User: The target is a conserved domain protein from Pseudomonadota.

Target sequence: MTKVQYSFAQLGESEIFEPYLSSELKKNSDLWKPTEFELPLNDPGLAAAFLTLIQPDAVFYVPRFSGRSFESKSANYLAALSQALETKEALLVSWLQPEESIPPFISCEHLLIRLPEVFYCSSTKNLITDWIDKILSRKRITVSGNKPLRLIGRHLLVQMTVAAALKCLANPGFDGVYKLAANGETSLFELVSFIHSTLARLLPNHKLAKLSFAEEEPVPLSEEFDTSFMENFNVILPGWRTGVEETIVAFLVHRKLF

Starting minibinder: SKKIEEAEKIVEKMMKVIEKLIKSDKIDEEGIEEIIELIEELKEIYDEESADILMDILMKYVESKKSEYLNVLKVMLKFLKKRIKKKEEREKKE

Co-folded model of the target and the binder:
């Protein structure tokens, strides 16, 4: 099969994705990655001029990740970026937070990936790393506040986003807005239990907190699981346990406990 | 191609003149005229749209006298040089 080499631009910087995101993009592209100093994201005229000079096939707009969440997108910047991309017939690729409204001025072809409630990776403070730390450091924990959860890790998010973008570039009609999460909904109690059992297996001689689970009934889902990403992109998403286990391993290696 | 190699050299010359203008912190009419001539050469041998963008930014510097526009030109020339080099590499592989 003939390999197609695209021109991609990665706008925005978030340290938590590097070098993994840029490496993944480079597999199929000449990648242009201006720093925020070189191309301030709050200057739509400059961004438009930049895009005119490099003529990318797709622009990956990566919102800044600060603390525990992605920062909000600038409506004025996105409007100008969208207009510039529309005139150049380029694809805009970005992520939406779970409750984020779709910006009303996106006029260009776009692939927007809506994240689930829990985004995680081993290098940030998040639900997964919080529970690893608790289980490793405490003697006893009572787990309460059970709730349904959908999860996505950094690796799966990046891989599927790039794969979907490549499908959109090769085939008309696949652009749009899609929800993306690891396969399977879980609960806080099931997640914490899995983290604990995984830590016990990986660290058999380490003293782990004893868990007690409050008697609670599961909270009903607010909506059904959306399969449109898997159907449109003809993929089978891995279950949520795989990514969580990989993250636990990476966390332990980084802390030199494994 | 010879035109693509020449375009890269023109961009390099412009970058050097821009650096001098930034360091001088003064309006240097000779430097500005040199950049205009280089932009016109680039327009003729490489790409009209890129040249027009550079000229627009230069004129904003001339009108406003704000050094911020010189820094914008420097960044744009950096990316344009990289784009020209990648285009040259692709044509050699064809």
């Amino acid at each position: 099969m003939t390999k197609v080499q695209y021109s991609f631009a990665q706008l925005g910087e978030s340290e938590i994705f590097e070098p993994y995101l840029s490496s993944e993009l480079k597999k199929n592209s000449d990648l242009w990655k201006p720093t925020e100093f070189e191309l301030p994201l709050n200057d739509p005229g400059l961004a438009a001029a930049f895009l005119t000079l490099i003529q990318p096939d797709a622009v990956f707009y990566v919102p800044r990740f600060s603390g525990r969440s992605f920062e909000s997108k600038s409506a004025n910047y996105l409007a100008a970026l969208s207009q510039a991309l529309e005139t150049k017939e380029a694809l805009l690729v970005s992520w939406l937070q779970p409750e984020e409204s779709i910006p009303p001025f996106i006029s260009c072809e776009h692939l927007l990936i809506r994240l689930p409630e829990v985004f995680y990776c081993s290098s940030t403070k998040n639900l997964i790393t919080d529970w690893i730390d608790k289980i490793l450091s405490r003697k006893r924990i009572t787990v309460s506040g059970n709730k349904p959860l959908r999860l996505i890790g950094r690796h799966l998010l990046v891989q599927m986003t790039v794969a979907a973008a490549l499908k959109c570039l090769a085939n008309p009609g696949f652009d749009g807005v899609y929800k993306l999460a690891a396969n399977g909904e879980t609960s806080l109690f099931e997640l914490v239990s899995f983290i604990h059992s995984t830590l016990a297996r990986l660290l058999p001689n380490h003293k782990l907190a004893k868990l007690s689970f409050a008697e609670e009934e599961p909270v009903p889902l607010s909506e059904e699981f959306d399969t449109s990403f898997m159907e449109n992109f003809n993929v089978i998403l891995p279950g949520w346990r795989t990514g969580v286990e990989e993250t636990i391993v990476a966390f332990l290696v980084h802390r030199k406990l494994f | 191609s010879k035109k693509i190699e020449e375009a890269e050299k023109i961009v390099e010359k412009m970058m050097k003149v821009i650096e001098k203008l930034i360091k001088s912190d003064k309006i240097d009419e000779e430097g500005i005229e040199e950049i205009i001539e280089l932009i016109e050469e680039l327009k003729e041998i490489y790409d009209e749209e890129s040249a027009d963008i550079l000229m627009d930014i230069l004129m904003k510097y001339v009108e406003s006298k704000k050094s911020e526009y010189l820094n914008v030109l420097k960044v744009m020339l950096k990316f344009l040089k990289k784009r020209i080099k990648k285009k040259e590499e692709r044509e050699k592989k064809e």

Model: The structures and the effects of each sequence change all come from computational prediction, not measurement.

User: Can you tell me whether Ile53Asn in the binder improves or worsens binding?

Model: It worsens predicted binding greatly. Ile53, on the binder's third helix, lies against the target's Ala49, Thr52 and Leu53. With asparagine, no reliable complex emerges, perhaps because a polar amide suits this largely nonpolar patch poorly. The starting design remains the current lead.

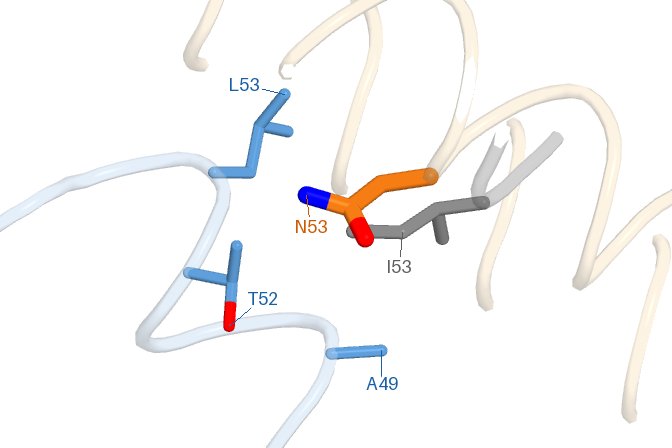
Ile53Asn beside the target's Ala49, Thr52 and Leu53, with the old side chain gray, the new one orange and target residues blue. In every panel, a dashed line is a polar contact in that particular model; the description keeps to bonds found in a majority of the models.

User: Can I order Val75Phe without worrying about losing binding?

Model: Yes, binding is predicted to improve. Val75, on the fourth helix, touches only the target's Glu38, while phenylalanine also reaches Phe37. The ring probably covers more of that loop. Elsewhere, binder Ile57 gains contact with target Leu46, though binder Arg83 and Arg90 lose contacts. This becomes the current lead.

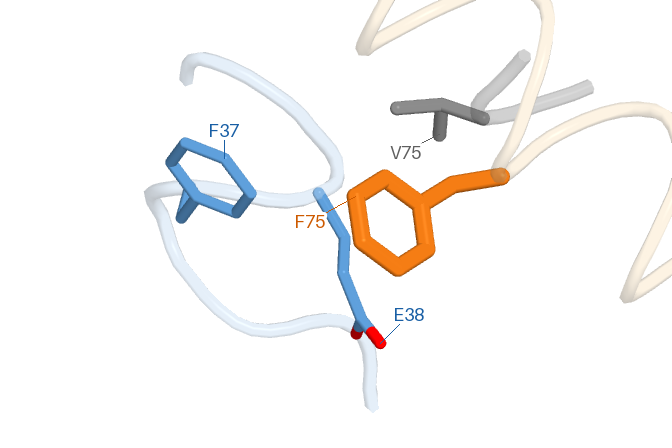
Val75Phe with the target's Phe37 and Glu38.

User: Would Phe75Trp with Phe79Met hurt the binder's grip?

Model: Yes, the pair is expected to weaken it. Trp75 trades the target's Phe37 for Pro34 and Phe50. One helical turn along, Met79 keeps the target's Trp32 and adds Ile54, but gives up Pro34, Glu38 and Phe50. The rearranged side chains may fit less snugly, though neither can be blamed alone.

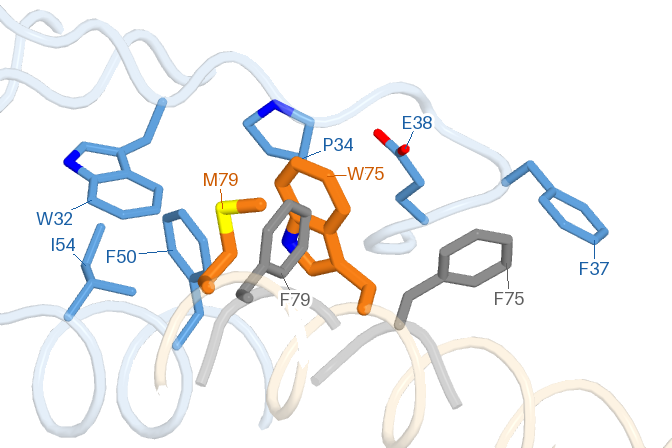
Phe75Trp and Phe79Met among the target's Trp32, Pro34, Phe37, Glu38, Phe50 and Ile54.

User: What is your verdict on Ile53Ala: a help, a hindrance, or neither?

Model: A large help, by the prediction. Alanine still meets the target's Ala49 and Thr52, and binder Leu54 now reaches target Leu53. Binder Arg83 regains target Trp32, and binder Arg90 recovers its salt bridge to target Asp30. A small nonpolar side chain may let the helices settle together better. The current lead now carries Ala53 and Phe75.

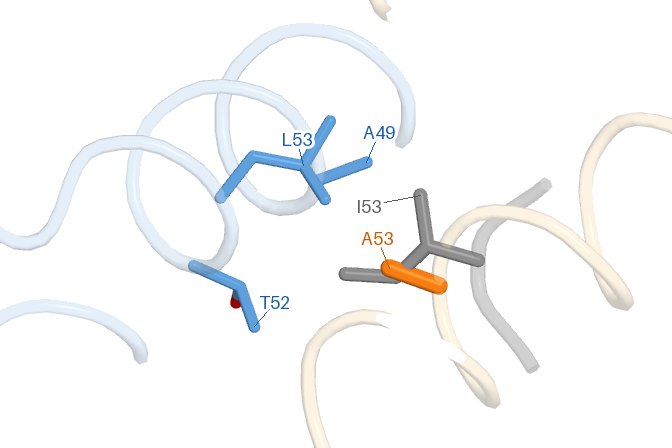
Ile53Ala facing the target's Ala49, Thr52 and Leu53.

User: Which better describes Val72Leu with Lys86His: a stronger binder than the current lead, or a weaker one?

Model: A much weaker one in the prediction. Val72 rests on the target's Leu46, while Lys86 lies against target Trp32 and forms a salt bridge with Asp30. The new design cannot be placed with confidence. Leucine may crowd its site, and histidine is shorter than lysine and mostly uncharged, but their effects cannot be separated.

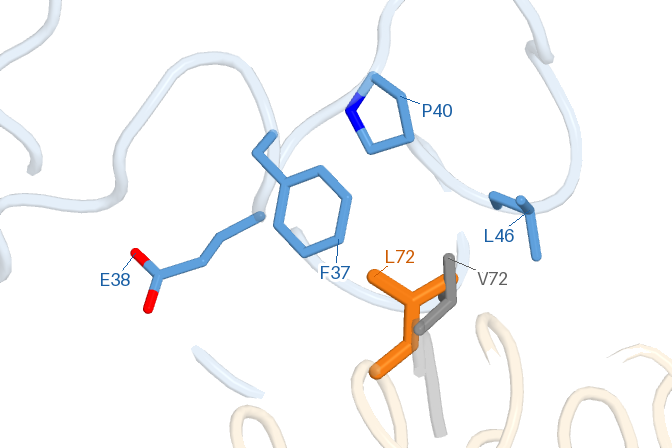
Val72Leu near the target's Phe37, Glu38, Pro40 and Leu46.

User: Does Ser50Glu improve or worsen binding?

Model: It worsens modelled binding sharply. Ser50, on the third helix, only grazes the target's Thr52, Leu53 and Gln55. Glutamate presses on Leu53 and hydrogen-bonds to Gln55, but the fourth helix loses contacts, including the salt bridge from Arg90 to target Asp30. Accommodating a longer, charged side chain may cost more than the hydrogen bond returns.

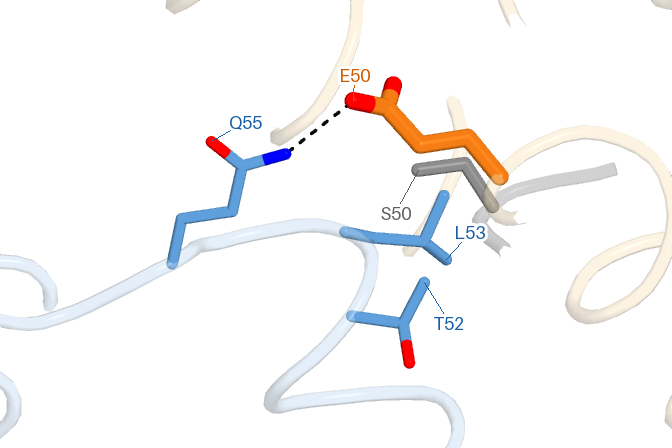
Ser50Glu beside the target's Thr52, Leu53 and Gln55.

User: Can I order Ile57Arg without risking binding?

Model: No, predicted binding drops steeply. Ile57, also on the third helix, makes a hydrophobic contact with the target's Leu46. Arginine leaves the binding arrangement uncertain, plausibly because a long, charged side chain cannot reproduce that fit.

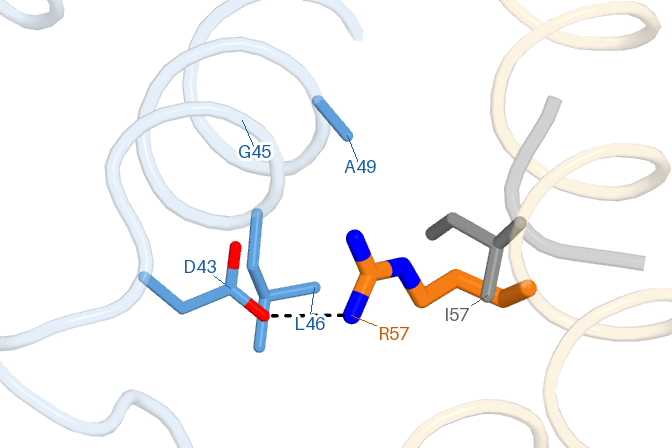
Ile57Arg near the target's Asp43, Gly45, Leu46 and Ala49.

User: Would Lys86Arg loosen the binder's hold?

Model: Yes, it is predicted to. Arginine keeps both the salt bridge to the target's Asp30 and the contact with Trp32, so the local contacts do not explain the decline. Elsewhere, some contacts appear and others vanish, including binder Arg90's salt bridge to that same aspartate.

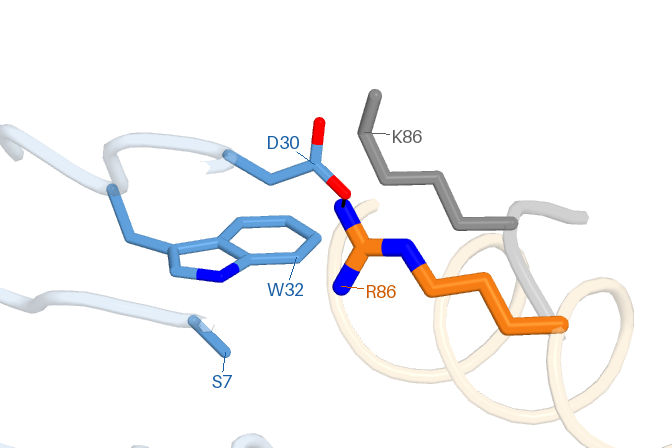
Lys86Arg with the target's Ser7, Asp30 and Trp32.

User: Is Phe75Leu a help, a hindrance, or neither?

Model: A major hindrance, as modelled. Phe75 spans the target's Phe37 and Glu38, and with leucine no dependable complex is found. Hydrophobicity alone seems insufficient here, and the ring's reach and flat shape probably matter.

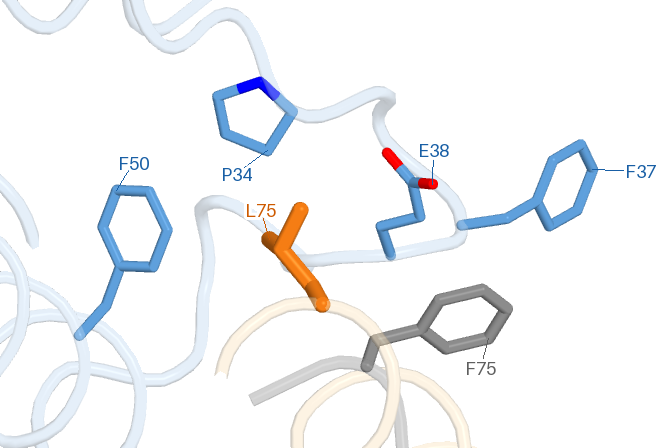
Phe75Leu among the target's Pro34, Phe37, Glu38 and Phe50.

User: Is the Ile57Val design stronger or weaker than the current lead?

Model: Far weaker, the prediction says. Valine still touches the target's Leu46, but the binder shifts position. Despite new hydrogen bonds elsewhere, binder Ala53, Leu54 and Phe79 lose contact with target Ala49, Leu53 and Pro34, respectively. Isoleucine's extra carbon may help seat the whole binder.

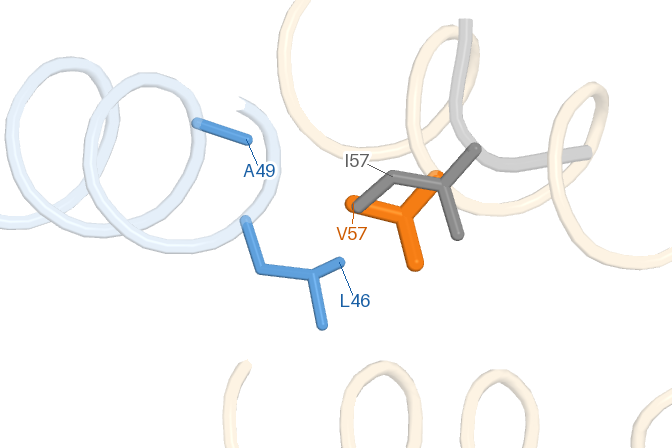
Ile57Val beside the target's Leu46 and Ala49.

User: Can you tell me whether Phe75Tyr with Lys86Arg improves or worsens binding?

Model: Neither; the prediction looks neutral. Tyrosine keeps the ring's contacts with the target's Phe37 and Glu38. Arg86 stays against target Asp30 and Trp32, but without the salt bridge. Since Lys86Arg alone is unfavorable, tyrosine may compensate, though it is not tried by itself. The current lead stands.

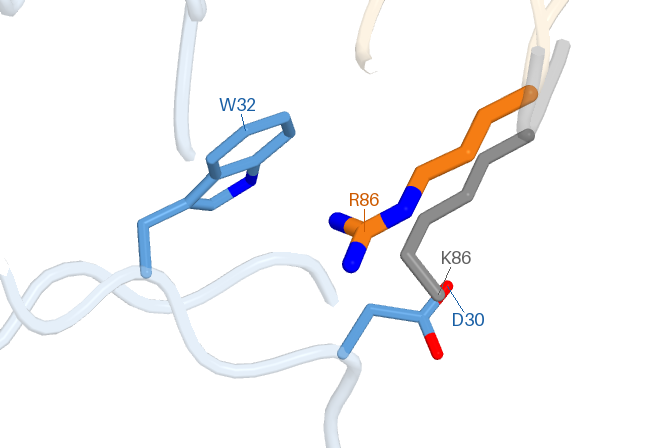
Lys86Arg next to the target's Asp30 and Trp32.

User: Can I order Asn71Arg with Leu80Phe and keep binding?

Model: Yes, the computed binding improves. Both sit on the fourth helix. Asn71 has no consistent partner, whereas arginine is long enough to lie against the target's Phe37 and hydrogen-bond to its backbone. Phe80 meets target Leu53, as leucine does, but offers a broader surface. Binder Ala53 also gains target Leu53, and binder Lys60 gains target Leu46. Either substitution could be responsible, and both join the current lead.

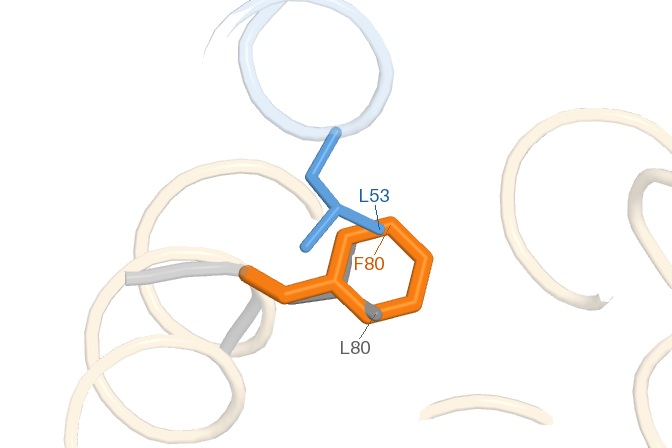
Leu80Phe against the target's Leu53.

User: Would Phe79Leu hurt the binder's grip?

Model: Yes, predicted binding weakens. Phe79 nestles among the target's Trp32, Pro34, Glu38 and Phe50. Leucine adds Ile54 but loses Pro34 and Glu38, and binder Phe75 slips off target Phe37. The smaller side chain probably fills this site less well.

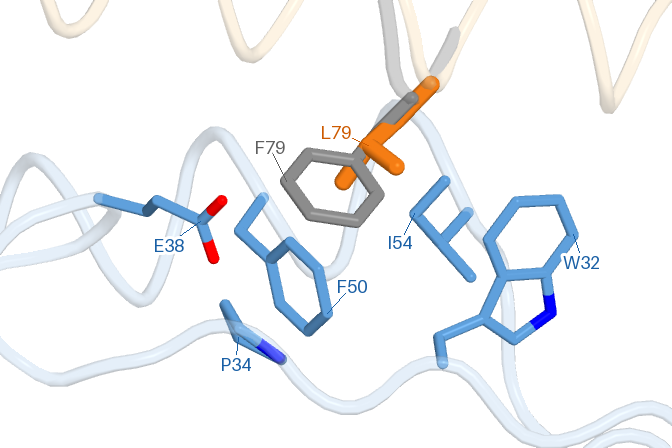
Phe79Leu among the target's Trp32, Pro34, Glu38, Phe50 and Ile54.

User: What is your verdict on Ala53Gly with Tyr69Arg?

Model: A large hindrance to predicted binding. Glycine loses the target's Leu53 and only brushes Ala49 and Thr52. On the fourth helix, Arg69 exchanges tyrosine's contact with target Leu46 for a salt bridge to Asp43. Binder Met76 also leaves Leu46, and binder Arg71 leaves target Phe37. Lost packing and glycine's tendency to destabilize helices could both contribute, but neither substitution is isolated.

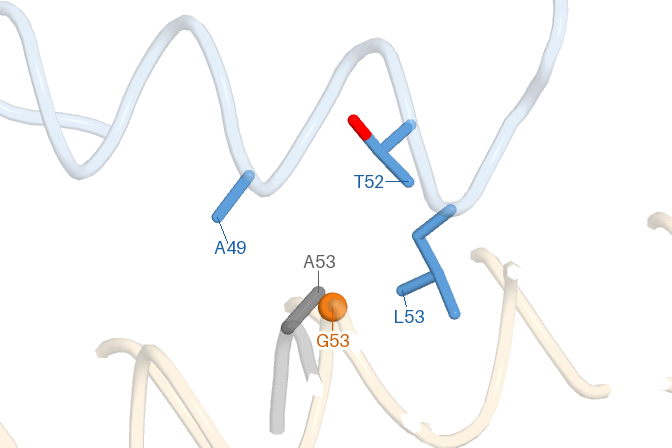
Ala53Gly facing the target's Ala49, Thr52 and Leu53.

User: Does Met76Leu make a stronger binder than the current lead, or a weaker one?

Model: Neither; it is predicted to bind equivalently. On the fourth helix, Met76 touches the target's Leu46, Phe50 and Leu53. Leucine keeps the last two, which apparently suffices. Met76 stays.

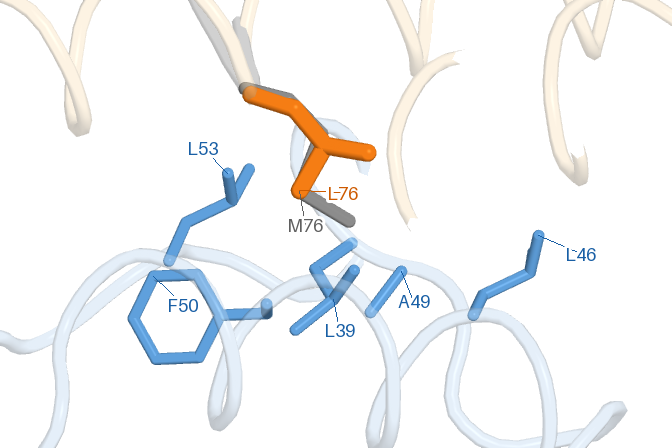
Met76Leu near the target's Leu46, Phe50 and Leu53.

User: Does Phe79His improve or worsen binding?

Model: It worsens it in the prediction. His79 keeps the target's Trp32 and Phe50, hydrogen-bonds to Glu38 and makes a backbone hydrogen bond with Trp32. However, it loses phenylalanine's packing against Pro34 and Glu38. As with leucine, a large nonpolar ring seems hard to replace.

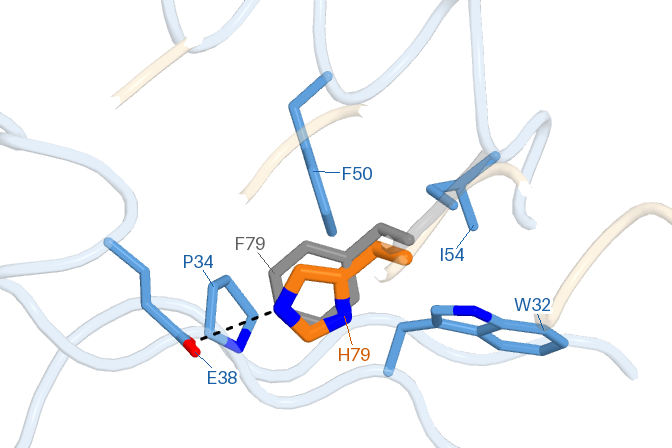
Phe79His among the target's Trp32, Pro34, Glu38 and Phe50.

User: Can I order Arg83Lys without worrying about losing binding?

Model: Yes, predicted binding holds steady. Like arginine, lysine lies against the target's Trp32 and Ile54 and hydrogen-bonds to the Ile54 backbone. Either long, positive side chain seems to serve, and Arg83 stays.

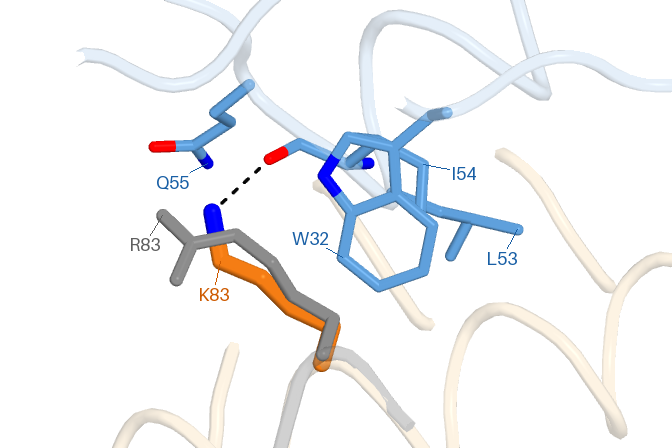
Arg83Lys beside the target's Trp32 and Ile54.

User: Which design is best overall, and what does this target want?

Model: The best carries Ile53Ala, Asn71Arg, Val75Phe and Leu80Phe, and is predicted to bind far better than the start, with a confidently modelled interface.

Final sequence: SKKIEEAEKIVEKMMKVIEKLIKSDKIDEEGIEEIIELIEELKEIYDEESADALMDILMKYVESKKSEYLRVLKFMLKFFKKRIKKKEEREKKE

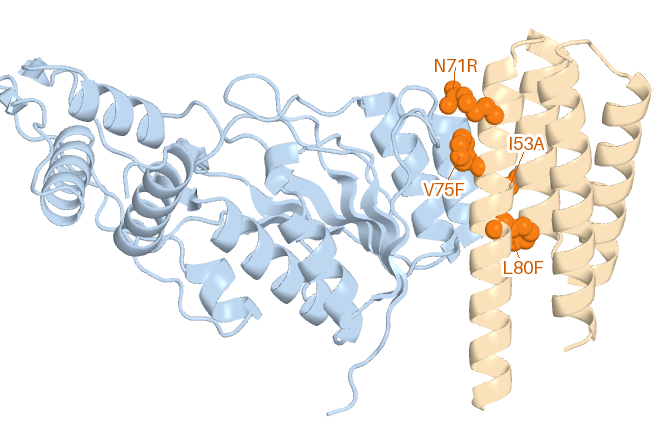
The final complex, with the target pale blue, the binder pale orange and the side chains changed from the start as orange spheres.

The predictions favor closely sized nonpolar side chains against the target helix bearing Leu46, Ala49, Phe50 and Leu53: alanine at binder position 53, isoleucine at 57, and methionine or leucine at 76. They favor phenylalanine at 75 and 79, against the target's loop around Phe37 and Glu38 and, for 79, also Trp32 and Phe50. Tyr75 may also work, while Arg71 and Phe80 are supported only as a pair. Toward target Asp30 and Trp32, they favor long, positive side chains, with lysine preferred at 86 and either lysine or arginine at 83.

They argue against asparagine at binder position 53, glutamate at 50, arginine or valine at 57, leucine at 75 or 79, and histidine at 79. A new hydrogen bond or salt bridge seems a poor trade when it disturbs the packing.